Editing a minibinder against an OmpA family protein

A phenylalanine on a strand, next to a helix bearing nonpolar side chains, is the landmark of this site on an OmpA family protein from Weeksellaceae. Both the target–binder structures and the binding outcomes drawn from them are predictions, with nothing measured.

Target, possibly a single domain: IKGMNSAKQYLVIGATDTRGSASYNKKLSQRRADAVVKYLVNKGVSTSMLVAEGRGKNDLKYPECDPATKCPEWKNEANRRVYFSEK

Starting minibinder, 89 residues: ENIKRIANKPFRSGDDGPNDPIDIMLLAEELQRLISRLKRRMEELKSSKGGKKISKEERERRIREIEQKLKVLKIMLKILADLSFDIEN

That phenylalanine is the target's F84. At the start, binder L27 and L31 on helix 2 and M76 and L80 on helix 3 all lie against it. Nearby, binder R41 and K69 form salt bridges with target E86. Every edit is to the binder, and each mutant is built on and compared with the running best, initially the starting design.

Mutant 1. E57A leaves predicted affinity about the same. Neither glutamate nor alanine at this helix 3 position makes a steady target contact, so the lost charge probably matters little. Binder K69 picks up a contact with target K8, to no evident benefit. The edit is not kept.

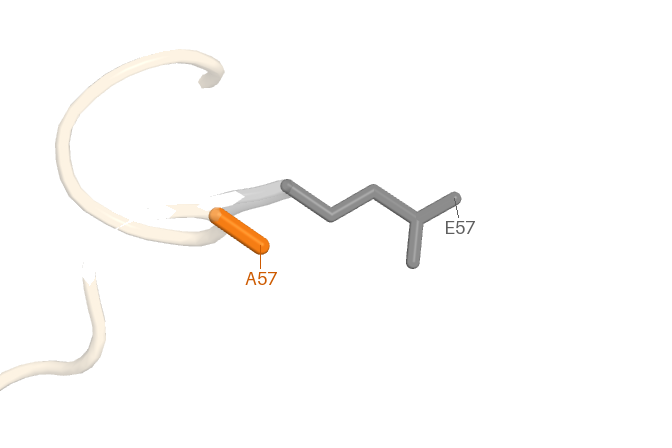
E57A, with no target residue near enough to draw; close-ups show the old side chain in gray, the new in orange and target residues in blue. Each close-up shows one of several predicted models, with close polar atoms joined by dashes; only those that persist from model to model count as bonds in the text.

Mutant 2. D23V is expected to reduce affinity sharply. D23 sits in the loop before helix 2 with no steady target contact, yet with valine there the binder cannot be placed reliably. The contacts do not explain this, though aspartate might help shape the loop. D23 stays.

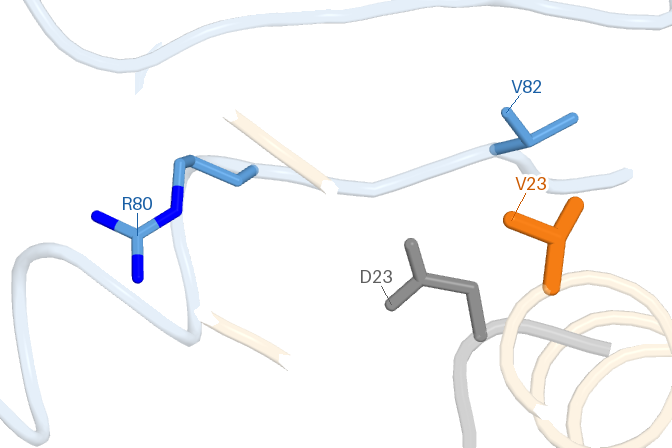
D23V with target R80 and V82.

Mutant 3. With I22R, the modelled interaction gets weaker. The loop isoleucine has no steady partner, whereas arginine forms a salt bridge with target E77. The pose also shifts: binder F11 gains target R32, but on helix 1, I3 loses target Y39 and I6 loses target A35. The new ion pair apparently does not make up for the rearrangement, and I22 is retained.

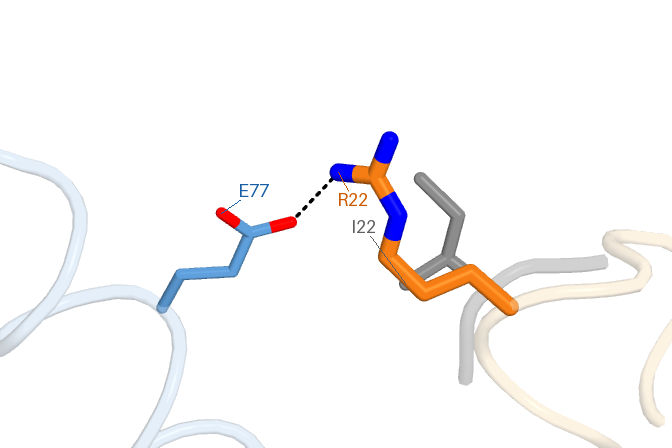
I22R with target E77.

Mutant 4. M76S ranks lower. From helix 3, methionine reaches across target Y10, L40, V45 and F84, while serine keeps only L40 and F84. As the pose shifts, binder E30 leaves target Y83 and binder D16 gains a backbone hydrogen bond with target Y24. A short, polar side chain probably underfills this hydrophobic patch. The edit is dropped.

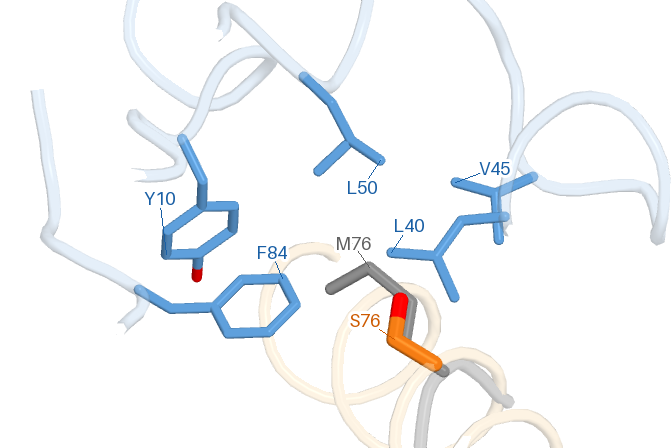
M76S with target Y10, L40, V45, L50 and F84.

Mutant 5. M76A is expected to be a much weaker binder. Methionine's contacts give way to a complex too uncertain to interpret. Alanine is nonpolar but short, so together with serine it suggests that the patch needs methionine's reach. Why alanine fares worse than serine is unclear. M76 stays.

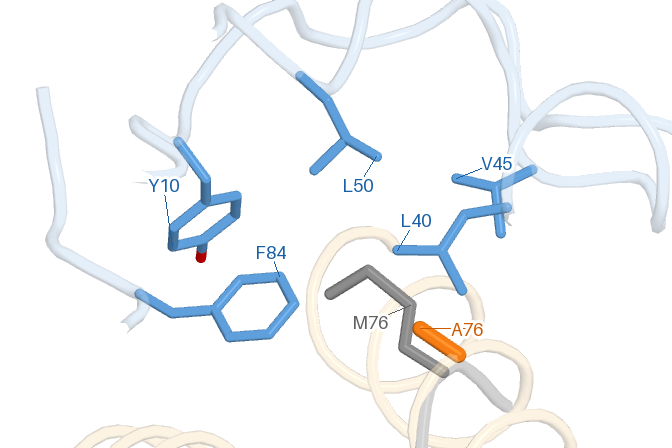
M76A with target Y10, L40, V45, L50 and F84.

Mutant 6. L38M makes little difference to the modelled interaction. On helix 2, leucine and methionine alike only graze target E86, so this swap between hydrophobic side chains seems to have little to act on. The running best is unchanged.

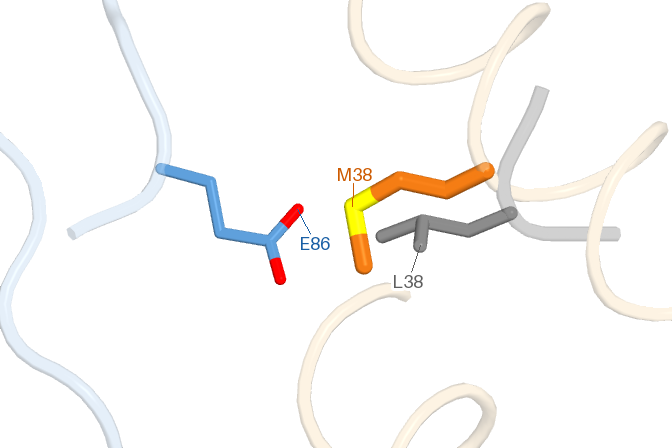
L38M with target E86.

Mutant 7. For L31F, predicted affinity is much lower. Leucine on helix 2 rests against target F84, and the mutant yields no dependable placement. Aromatic rings often pair well, but this space may be too closely fitted to leucine to accept one. L31 is retained.

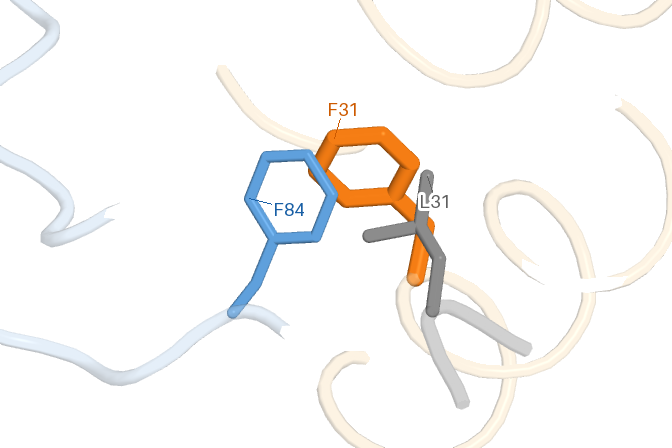
L31F with target F84.

Mutant 8. L80Y ranks far lower. This helix 3 leucine nestles against target L40 and F84, and with tyrosine the binding arrangement becomes uncertain. A larger, rigid ring tipped with a hydroxyl plausibly fits poorly between these nonpolar side chains. The edit is discarded.

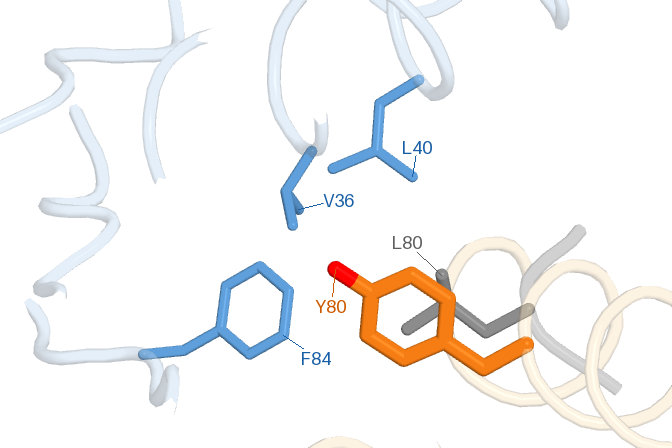
L80Y with target V36, L40 and F84.

Mutant 9. K69S is expected to enhance affinity. On helix 3, lysine makes a backbone hydrogen bond with target Y10 and a salt bridge with E86. Serine gives up the bridge, hydrogen-bonds to target S6 and Y10, and sits against Y10. The pose shifts, bringing binder L34 and L38 onto Y10 and binder E65 against target K8, while binder I6 loses target A35. The small polar side chain may let both helices settle closer around the tyrosine. This mutant becomes the running best.

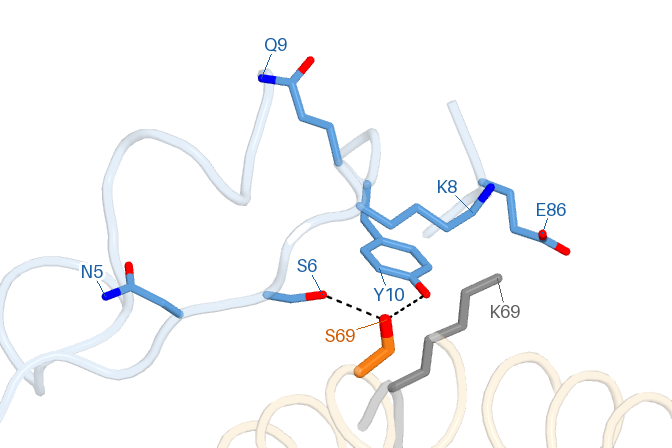
K69S with target N5, S6, K8, Q9, Y10 and E86.

Mutant 10. With E30S, the modelled interaction gets stronger. Glutamate on helix 2 lies against target Y83; serine preserves that contact and adds a hydrogen bond to the backbone of F84. A strand's exposed backbone offers polar partners, and a short hydroxyl side chain seems well placed to meet them. The running best now carries K69S and E30S.

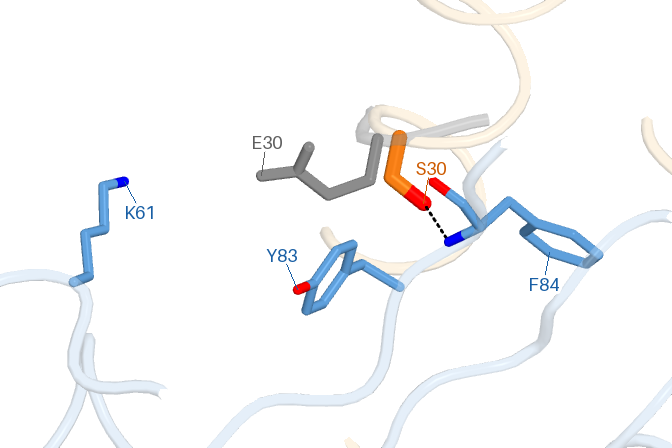
E30S with target K61, Y83 and F84.

Mutant 11. N19E ranks about level with the running best. This loop position has no lasting target contact as asparagine or glutamate, so the added charge appears to find no partner. It is not carried forward.

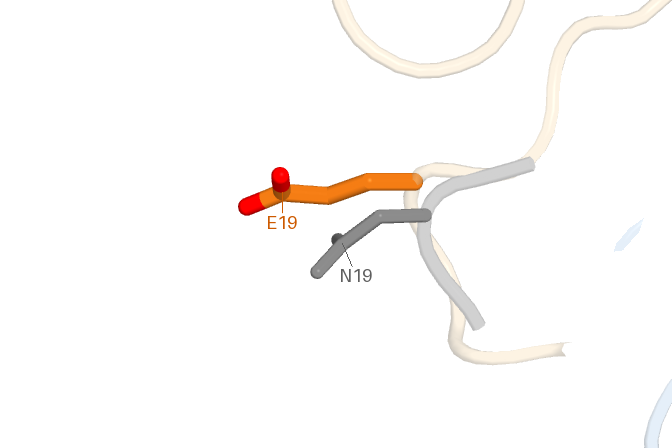
N19E, with no target residue near enough to draw.

Mutant 12. L31A is expected to reduce affinity greatly. Alanine still touches target F84, as leucine does, but the binder adopts a different pose. Since the bulkier phenylalanine also does poorly, leucine's particular fit may be what seats helix 2. L31 stays.

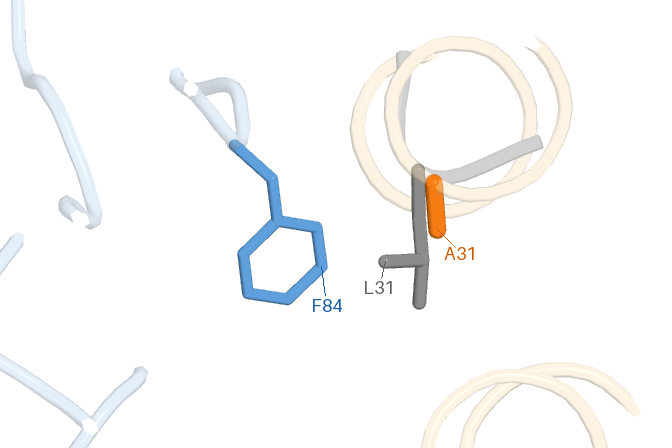
L31A with target F84.

Mutant 13. After D16N, predicted affinity is essentially unchanged. The loop aspartate only brushes target D17, Y24, L28, R32 and R80. Asparagine hydrogen-bonds to target N25 and the backbone of R19, but such bonds in a loop may do little more than replace bonds to water. The edit is not kept.

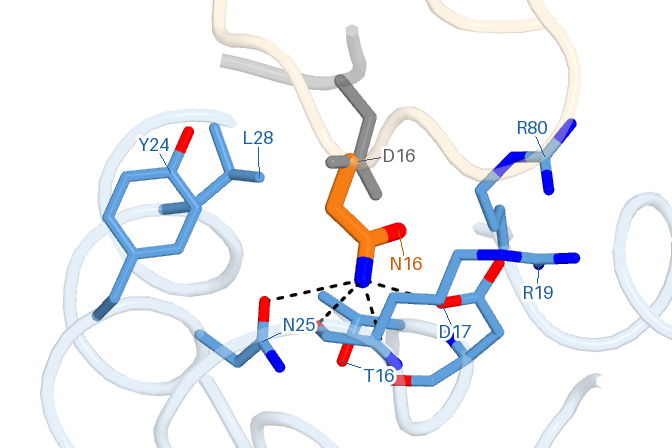
D16N with nearby target residues including D17, R19, Y24 and N25.

Mutant 14. E1D has no appreciable effect on the modelled interaction. At the binder's N-terminus, glutamate skims target A35 and K38, while aspartate skims Y39. The charge is conserved and the contact marginal either way, which probably explains the indifference. The running best stands.

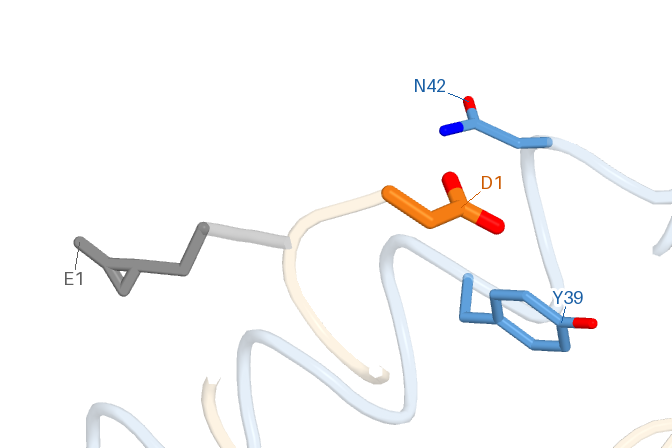
E1D with target Y39 and N42, the old binder laid onto the new pose.

Mutant 15. L31E is expected to be a far weaker binder. Glutamate keeps leucine's contact with target F84, but in a different pose. Burying a carboxylate beside a nonpolar ring is generally costly, which may add to the loss of leucine's shape. The edit is set aside.

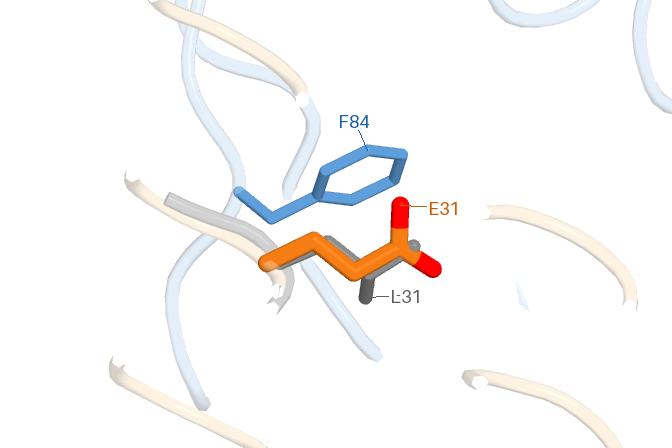
L31E with target F84.

Mutant 16. P18K leaves the ranking much as it is. The loop proline lightly touches target Y24 and L28, and lysine makes no steady contact. These fringe contacts seem to contribute little. P18 is retained.

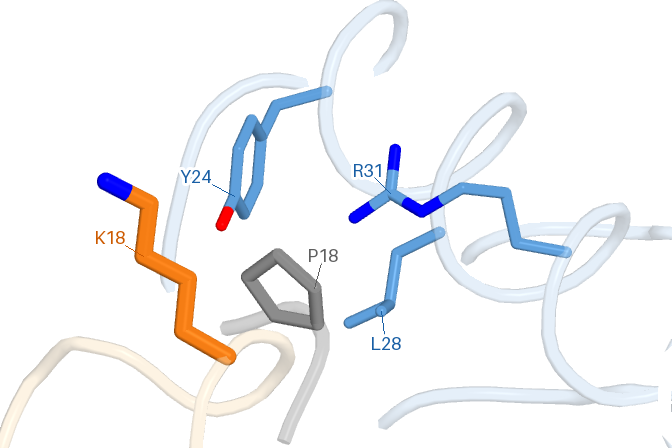
P18K with target Y24, L28 and R31.

Mutant 17. With L31M, the modelled interaction gets much weaker. Methionine still meets target F84, and binder Q68 gains a hydrogen bond to the backbone of target N5. However, binder L38 loses target Y10 and binder E65 loses target K8, undoing contacts that arrived with K69S. Even a hydrophobic residue of similar size falls short, which points to leucine's branched shape as the feature that matters. L31 stays.

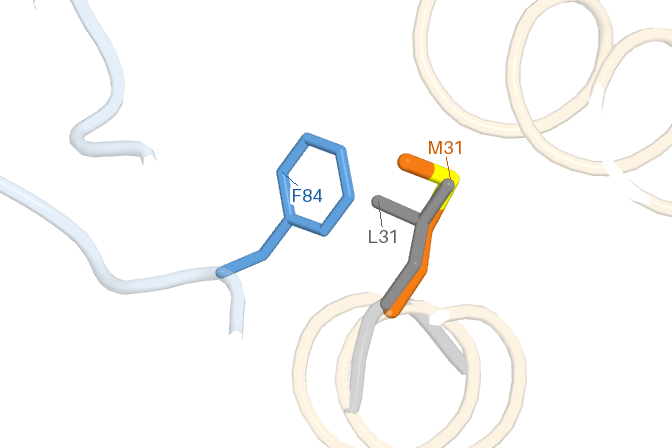
L31M with target F84.

The best design overall is mutant 10, carrying K69S and E30S. It ranks far higher than the start, and its interface is predicted with confidence.

Final sequence: ENIKRIANKPFRSGDDGPNDPIDIMLLAESLQRLISRLKRRMEELKSSKGGKKISKEERERRIREIEQSLKVLKIMLKILADLSFDIEN

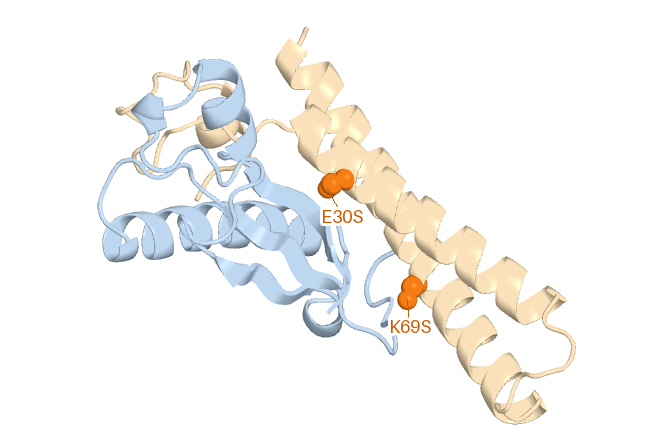
The final complex, with the target pale blue, the binder pale orange and the side chains that differ from the start as orange spheres.

The predictions favor a closely fitted hydrophobic core around target F84 and L40. Binder L31 and L80 both meet F84, and leucine is preferred over every replacement tried at either position. Position 76 favors a long nonpolar side chain, with the final M76 spanning target L40, V45, M49 and L50. Binder L27 covers target V36 and V82 to F84, while I3, I79 and L83 gather around target Y39, although these binder positions are untested.

Beside that core, the predictions favor small hydrogen-bonding side chains over the original long, charged ones: serine at 30 for the backbone of target F84, and serine at 69 for target S6 and Y10. Binder L34, L38 and L73 also lie against Y10. Salt bridges, from binder R37 and R41 to target E86 and from binder D20 to target R32, complete the modelled interface, though their value is not tested separately.

The edits to avoid, by these predictions, are aromatic rings at 31 or 80, a smaller, charged or unbranched residue at 31, a short side chain at 76, arginine at 22 and valine at 23. The swaps tried at 1, 16, 18, 19, 38 and 57 change little. An added hydrogen bond or salt bridge does not by itself raise predicted affinity, and it seems most useful when the surrounding fit is preserved.